# Designing a nanobody against a LytR/AlgR family response regulator

The target is a LytR/AlgR family response regulator transcription factor from Weeksellaceae, possibly just one domain of it.

Target sequence: MHNGYDEIIYIEAQGDYLKIVTKAGSYITLATLKSMENALVKTKLIKVQRSFIINTSFVRAINGNMIELDNGKSISISVNKKEELFRFLGLKQ

Starting nanobody, numbered sequentially rather than by an antibody scheme: QVQLQESGGGLVQAGGSLRLSCAASGSLDISNIMGWYRQAPGKQREFVAISGGGRTFVAGSVKGRFTISRDNAKNTVYLQMNSLEPEDTAVYYCNVDYRAREYWGQGTQVTVSA

The predicted pose of the binder on its target:
């Protein structure tokens, strides 16, 4: 049984398209970040800034305002989004 | 694991044209995303154009003036820049996604004089 969302590491909006980065490779598709966010509502993928949705299962570390993902990608996050992420994951500082 | 070499930058007068090239090492195919980004002094790096999976996308600010193409046999992506404006002045970077990692070139300077 295949679940494509579990393979996604992050989604990046660039202009009129989305770049979808998975463990197997990267894909481009013509879609809005809003439509993708709506499709991901009950998943482990969350929006952490205007142009990025990340899969929390691939978070390796959070250092200051930077989220480091398992593939080496680093994405900045605001302080209030960081606190929301921690509350979402049940992690208290 | 992937090395990128950009070329083709330089100084050009407004209205002129340049063609940038970026050759990638490694075993890439049409499904690997290759593209161009640019950064003007004091500004954030911004998307210009990408190619992958047989599709291309170009930023709205350069649509109709810039064209991305690629030669998959040579692992090379090109950016044809026409009708250049001073606002296009920037360092242009090649980017490749390979095996879930991003690789970046060192950049090539494009300067458009009024």
């Amino acid at each position: 049984m295949h679940n494509g969302y579990d393979e996604i590491i992050y989604i990046e909006a660039q202009g009129d398209y989305l770049k979808i980065v998975t463990k197997a490779g990267s894909y481009i598709t013509l879609a809005t970040l809003k439509s993708m966010e709506n499709a991901l509502v009950k998943t482990k993928l969350i929006k952490v800034q205007r142009s990025f949705i990340i899969n929390t299962s691939f978070v390796r570390a959070i250092n200051g305002n930077m989220i480091e993902l398992d593939n080496g990608k680093s994405i900045s996050i605001s302080v209030n989004k960081k606190e929301e992420l921690f509350r979402f994951l049940g992690l208290k500082q | 694991q992937v090395q990128l070499q950009e070329s083709g930058g330089g100084l050009v007068q407004a209205g002129g044209s340049l063609r940038l090239s970026c050759a990638a090492s490694g075993s890439l195919d049409i499904s690997n995303i290759m593209g161009w980004y640019r950064q003007a002094p004091g500004k954030q790096r911004e998307f210009v154009a990408i190619s992958g999976g047989g599709r291309t996308f170009v930023a709205g600010s350069v649509k109709g003036r810039f064209t991305i193409s690629r030669d998959n046999a040579k692992n090379t992506v090109y950016l044809q820049m026409n009708s250049l404006e001073p606002e296009d002045t920037a360092v242009y970077y090649c980017n490749v996604d390979y095996r879930a990692r991003e690789y970046w070139g060192q950049g090539t300077q494009v300067t458009v004089s009024a």

All structures and outcomes here are computed, with the effect of each swap inferred from a predicted complex rather than measured.

1. What happens with Arg99Gly, in the binder's CDR3? Predicted binding is weaker, so the starting nanobody remains the parent sequence. Arg99 has no consistent contact with the target, yet with glycine there the complex cannot be placed reliably. The contacts do not explain this, though glycine may make the loop too flexible.

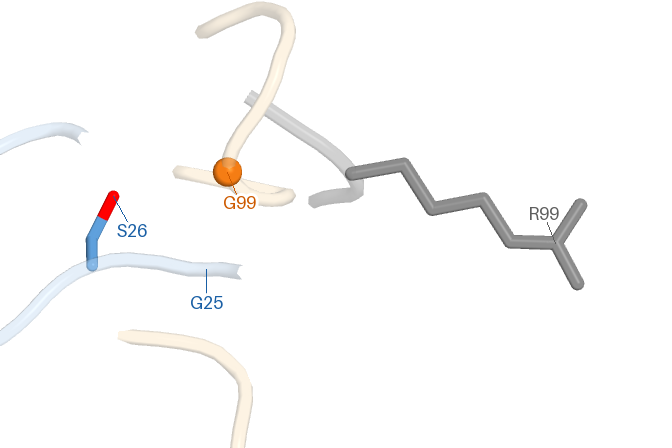
Arg99Gly near target Gly25 and Ser26, with the old side chain in gray, the new residue in orange and the target's residues in blue. Each close-up shows one of several predicted models, with close polar atoms joined by dashes; only those that persist from model to model count as bonds in the text.

2. How does Ile50Asn, a hydrophobic-to-polar swap in CDR2, fare? The modelled interface improves, and Asn50 joins the parent sequence. Isoleucine lies against target Tyr17 and Ile28, whereas asparagine hydrogen-bonds to target Gln14. Binder Tyr37 also gains packing and a hydrogen bond with target Glu12, and binder Glu102 settles against target Lys73. An amide can both donate and accept hydrogen bonds, which probably makes it a good partner for glutamine.

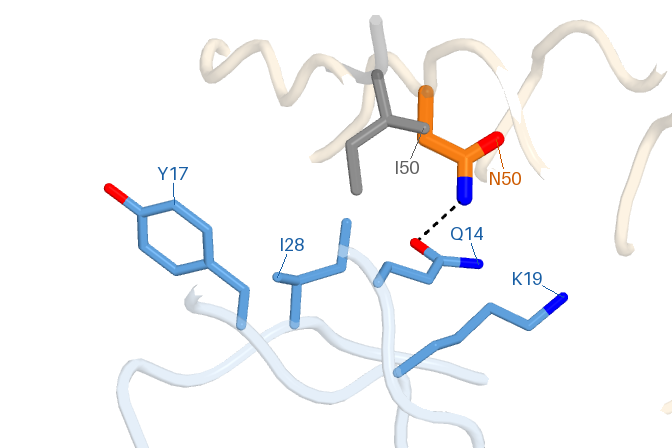
Ile50Asn with target Gln14, Tyr17, Lys19 and Ile28.

3. With Asn50 in place, what does Arg99Gly do? It is predicted to diminish binding greatly, and arginine stays. As before, Arg99 has no steady partner on the target, and the glycine variant has no dependable modelled position. Any contribution from arginine seems to be indirect.

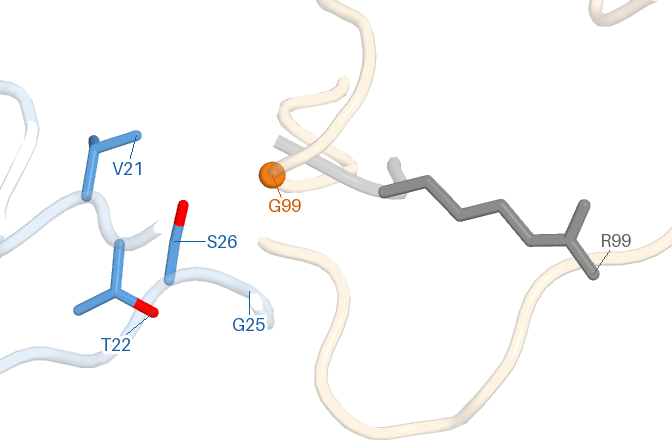
Arg99Gly, laid onto the parent's pose, near target Val21, Thr22, Gly25 and Ser26.

4. What about Arg55Leu, which removes a positive charge from CDR2? The swap is expected to hurt and is dropped. Arg55 hydrogen-bonds to the backbone of target Ile28, something a leucine side chain cannot do. Losing that link may matter in this parent sequence, but the variant's placement is too uncertain to show what leucine touches.

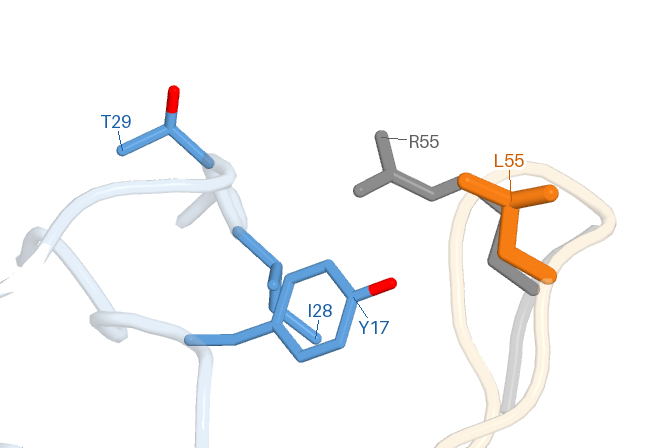
Arg55Leu beside target Tyr17, Ile28 and Thr29.

5. How does the interface respond to Ile33Thr in CDR1? Predicted binding is much weaker, so Ile33 is retained. Isoleucine rests on target Lys19, Ser26, Tyr27 and Ile28, all in strands. Threonine is also branched next to the backbone, but it is smaller and carries a hydroxyl, so it probably covers this patch poorly. No trustworthy arrangement of the variant complex emerges to confirm that.

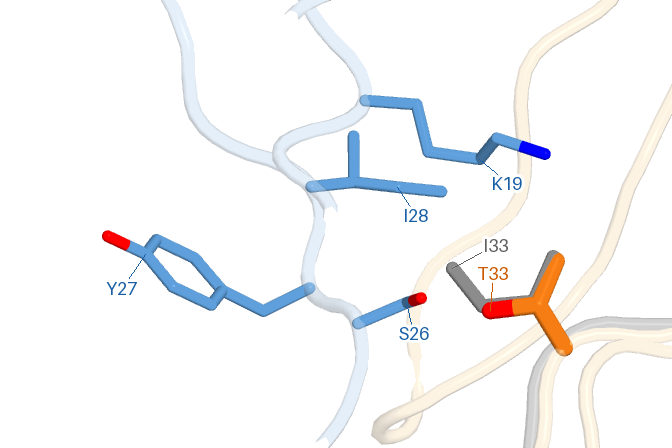
Ile33Thr, laid onto the parent's pose, with target Lys19, Ser26, Tyr27 and Ile28.

6. What follows from Phe57Pro in CDR2? It is predicted to boost binding greatly, and the parent sequence now carries Asn50 and Pro57. Proline keeps phenylalanine's packing against target Tyr17 and Ile28 and also reaches Gln14. Meanwhile, binder Arg55 comes to lie against the same tyrosine and isoleucine. A likely reading is that the compact ring preserves nonpolar contact while letting nearby residues fit more closely.

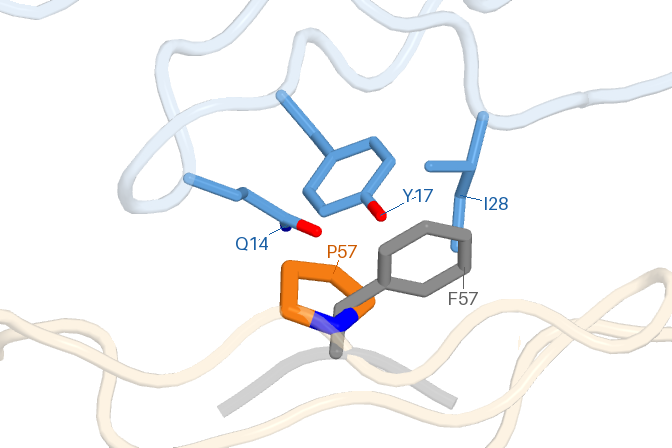
Phe57Pro with target Gln14, Tyr17 and Ile28.

7. What does Asp97Tyr, an acid-to-aromatic swap in CDR3, bring? The modelled interface deteriorates sharply, and Asp97 stays. Aspartate forms a salt bridge with target Lys19 and a hydrogen bond with Ser26, packing against both. Tyrosine still touches these residues, adds target Val21 and hydrogen-bonds to target Tyr10, but it has no charge to offer the lysine. Binder Ala100 also loses its backbone hydrogen bond to target Asn71. The added bulk apparently cannot make up for the lost polar links.

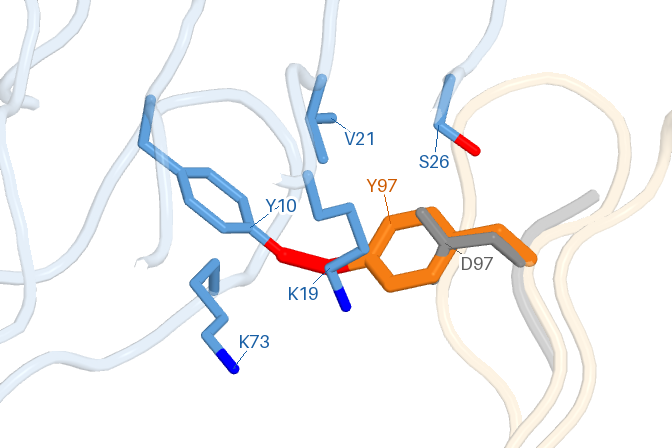
Asp97Tyr among target Tyr10, Lys19, Val21, Ser26 and Lys73.

8. How is Pro57Asp received in CDR2? It is strongly disfavored by the calculation, so proline is kept. Where proline meets target Gln14, Tyr17 and Ile28, aspartate lies along Gly15, Asp16 and Tyr17, hydrogen-bonding to the backbone of the latter two. This puts its negative charge close to that of target Asp16. Repulsion and the lost contact with Ile28 plausibly outweigh the new hydrogen bonds.

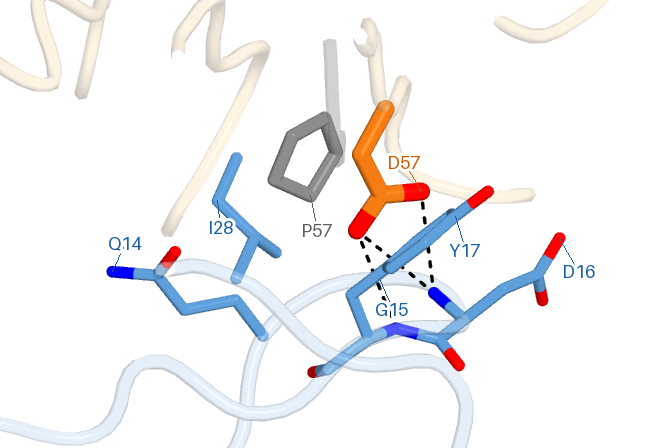
Pro57Asp with target Gln14, Gly15, Asp16, Tyr17 and Ile28.

9. What if CDR1 takes a much larger side chain, through Ile33Trp? Predicted binding is about the same, and the parent sequence keeps isoleucine. Tryptophan covers target Lys19, Tyr27 and Ile28 but gives up Ser26. Among other losses, the salt bridge from binder Glu102 to target Lys19 disappears. The broad, largely nonpolar ring may compensate, though it brings no net gain.

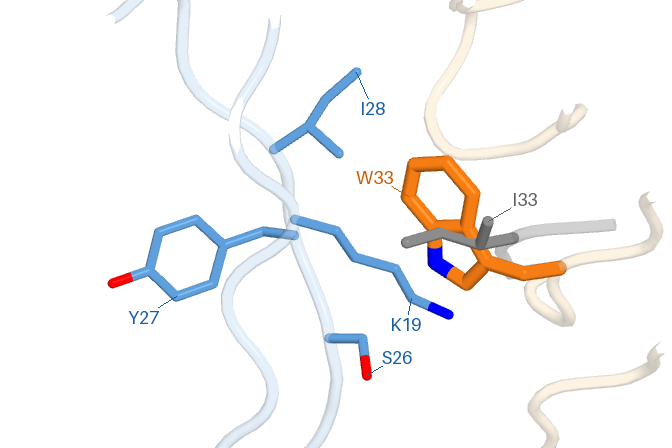
Ile33Trp against target Lys19, Ser26, Tyr27 and Ile28.

10. What is the effect of Asp97Ala in CDR3? It is expected to hurt considerably and is set aside. Alanine only grazes target Lys19 and Ser26, with neither the salt bridge nor the hydrogen bond that aspartate makes. Binder Glu102 gains a hydrogen bond to target Tyr10 but stops packing against Lys73. With both a large and a small replacement faring badly, aspartate's chemistry looks more important than its size.

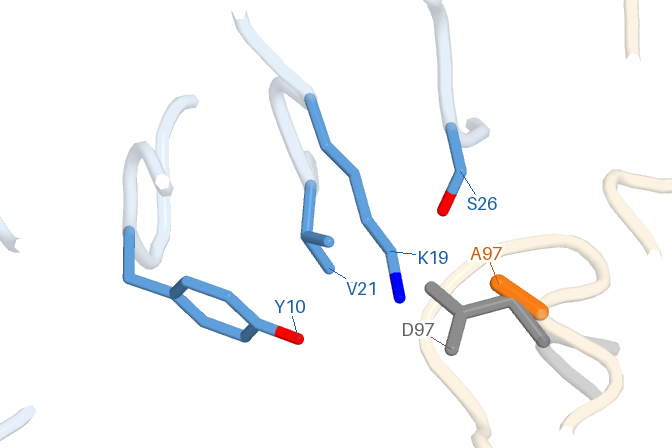
Asp97Ala with target Tyr10, Lys19, Val21 and Ser26.

11. Now that Pro57 is present, how does Arg55Leu fare? The modelled interface is about as good as before, and the swap is not adopted. Arginine now packs against target Tyr17 and Ile28 as well as bonding to the Ile28 backbone. Leucine loses the bond but reproduces the packing, which seems to suffice. Compare step 4: the same swap can have a different effect once a neighbor changes.

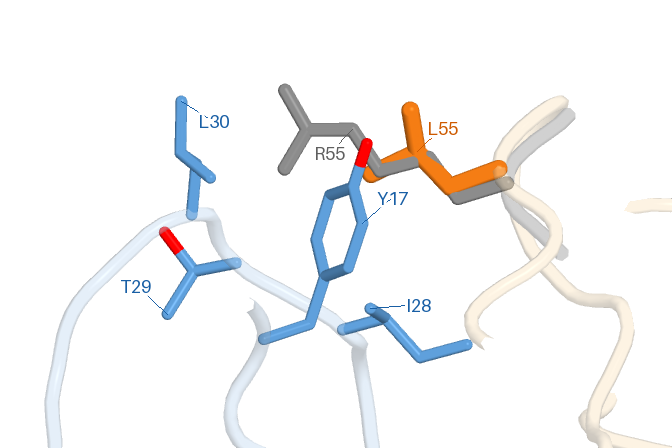
Arg55Leu near target Tyr17, Ile28, Thr29 and Leu30.

12. What comes of Ser51Leu in CDR2? Predicted binding is essentially unchanged, so serine remains. Serine merely brushes target Ile28, and leucine finds no lasting contact. Binder Asp97 and Ala100 lose packing against target Ser26 and Lys23, respectively, at no evident cost. Extra hydrophobic bulk presumably offers little where it does not meet the target.

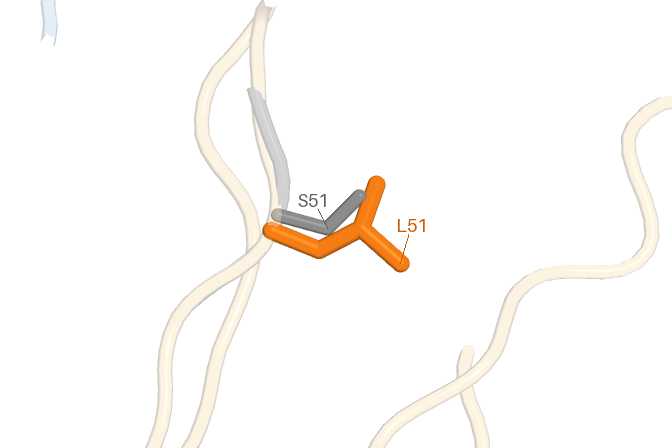
Ser51Leu, with no target residue close enough to be drawn.

13. Where does Asp97Gly in CDR3 lead? The calculation strongly disfavors it, and the parent sequence is unchanged. Glycine has no side chain to pair with target Lys19 or Ser26, and the variant cannot be positioned with any certainty. The result fits a need for the carboxylate, although added loop flexibility could also contribute.

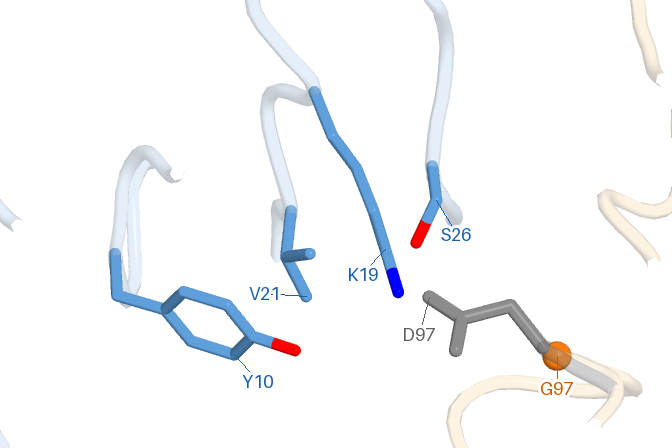
Asp97Gly, laid onto the parent's pose, with target Tyr10, Lys19, Val21 and Ser26.

14. How does Arg101His, further along CDR3, turn out? It is expected neither to help nor to hurt, and Arg101 is retained. Arginine makes only glancing contact with target Asn71, while histidine hydrogen-bonds to that residue's backbone. Such a bond may simply replace one to water, which could be why it yields no advantage.

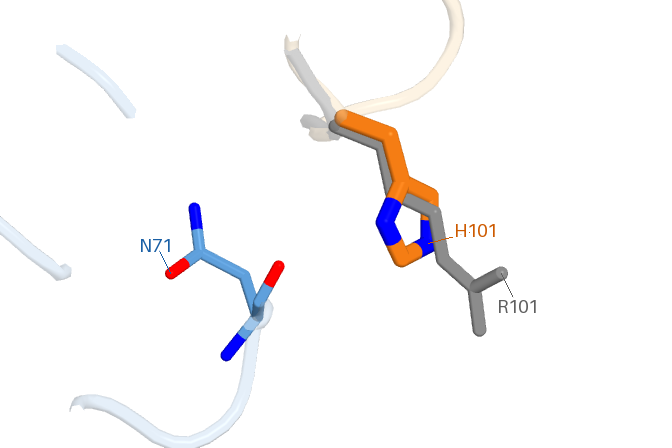
Arg101His beside target Asn71.

15. What happens when Gly52Asp adds a side chain to CDR2? Predicted binding is stronger, and Asp52 is carried forward with Asn50 and Pro57. Glycine scarcely reaches target Ile28, whereas aspartate packs against it. Elsewhere, binder Ala100 shifts from target Lys23 to Gly25, and binder Asp97 loses packing against target Ser26. Asp52 forms no salt bridge with the target, so the benefit may come from filling space or shaping the loop.

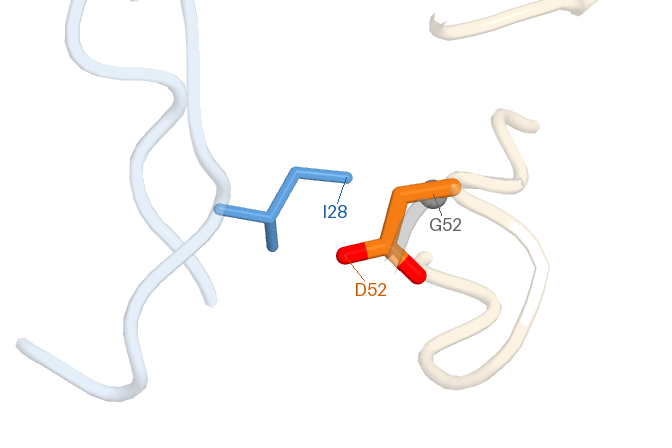
Gly52Asp next to target Ile28.

16. In this updated parent sequence, what does Arg99Gly do? The modelled interface deteriorates markedly, so the swap is rejected. Arginine only skims target Gly25, while the glycine backbone hydrogen-bonds to target Ser26 and Asn71. However, binder Tyr37, Asp97 and Ala100 lose their packing against target Glu12, Lys19 and Gly25, respectively. This suggests that Arg99 supports a CDR3 shape that positions other residues.

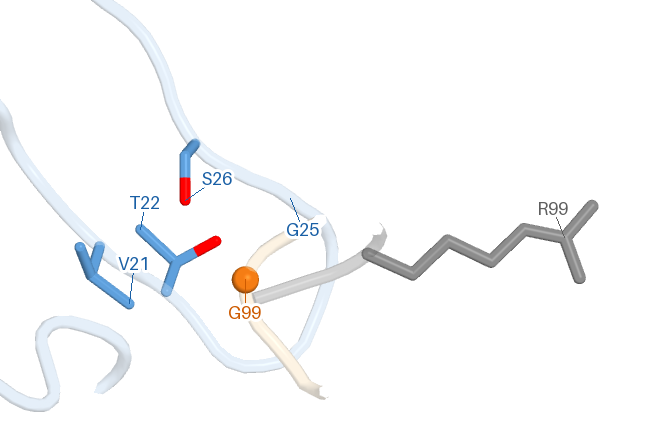
Arg99Gly with target Val21, Thr22, Gly25 and Ser26.

17. What of Ile33Val, which shortens a CDR1 side chain by one carbon? It is predicted to diminish binding substantially, and isoleucine stays. Valine touches the same target residues, Lys19, Ser26, Tyr27 and Ile28. New hydrogen bonds even appear elsewhere, including one from binder Asp52 to the target Ile28 backbone, although binder Ala100 leaves target Gly25. These contacts do not account for so large an effect. Taken with threonine and tryptophan, the result suggests that this position needs a minimum of nonpolar bulk.

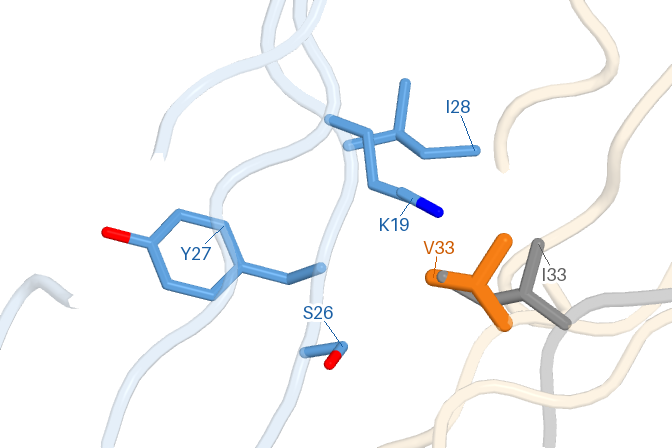
Ile33Val against target Lys19, Ser26, Tyr27 and Ile28.

18. What happens when Asn50Ile restores the original residue at this CDR2 position? Predicted binding is far weaker, so Asn50 is kept. Asparagine both touches and hydrogen-bonds to target Gln14, while isoleucine lies against Gln14 and Ile28 without that bond. Binder Arg55, Asp97 and Ala100 also lose packing against target Ile28, Lys19 and Gly25, respectively. As in step 2, a polar partner for Gln14 appears to help seat the wider interface.

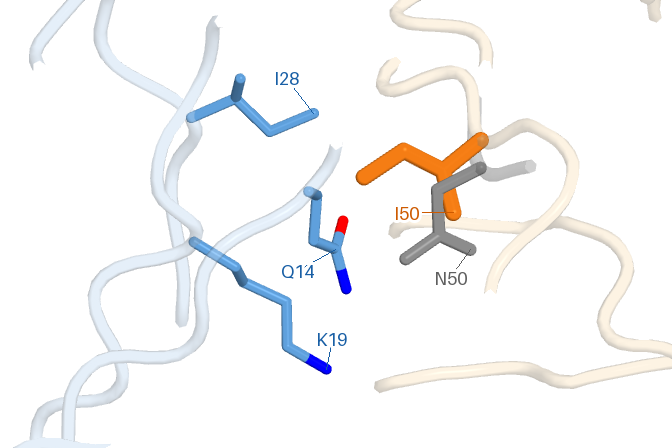
Asn50Ile with target Gln14, Lys19 and Ile28.

The best design overall comes from step 15 and combines Ile50Asn, Gly52Asp and Phe57Pro, all in CDR2. Its predicted binding is much stronger than that of the starting nanobody, and its interface is modelled with confidence.

Final sequence: QVQLQESGGGLVQAGGSLRLSCAASGSLDISNIMGWYRQAPGKQREFVANSDGGRTPVAGSVKGRFTISRDNAKNTVYLQMNSLEPEDTAVYYCNVDYRAREYWGQGTQVTVSA

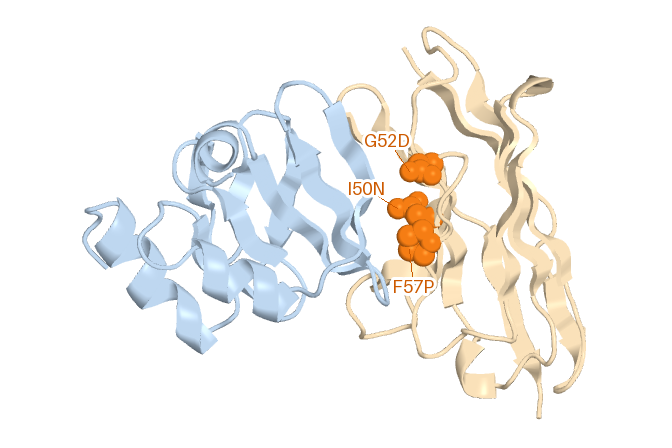
The whole final complex, with the target in pale blue, the binder in pale orange and the side chains that differ from the start as orange spheres.

The predictions favor a binder that covers the target's strands around Tyr17 and Ile28 while pairing with the polar groups nearby. Binder position 33 calls for a sizeable hydrophobic side chain, with isoleucine and tryptophan performing alike. In CDR2, the preferred residues are Asn50 to hydrogen-bond with target Gln14, Asp52 to reach target Ile28, and Pro57 to fit against target Gln14, Tyr17 and Ile28. Once Pro57 is present, either arginine or leucine supplies the packing at position 55.

In CDR3, the calculation favors Asp97, facing target Lys19 and Ser26, and Arg99, despite its scant direct contact. The final model also has binder Glu102 forming salt bridges with target Lys19 and Lys73. From the binder's framework, Tyr37 hydrogen-bonds to target Glu12 and Gln14, Gln44 bonds to target Ser76, Phe47 rests on target Gln14, and Lys63 pairs with target Asp16. Neither Glu102 nor these framework residues are varied, so their importance is untested.

The predictions argue against threonine or valine at binder position 33, a return to isoleucine at 50, phenylalanine or aspartate at 57, loss of the acid at 97, and glycine at 99. Leucine at 51 and histidine at 101 are tolerated but offer no expected gain.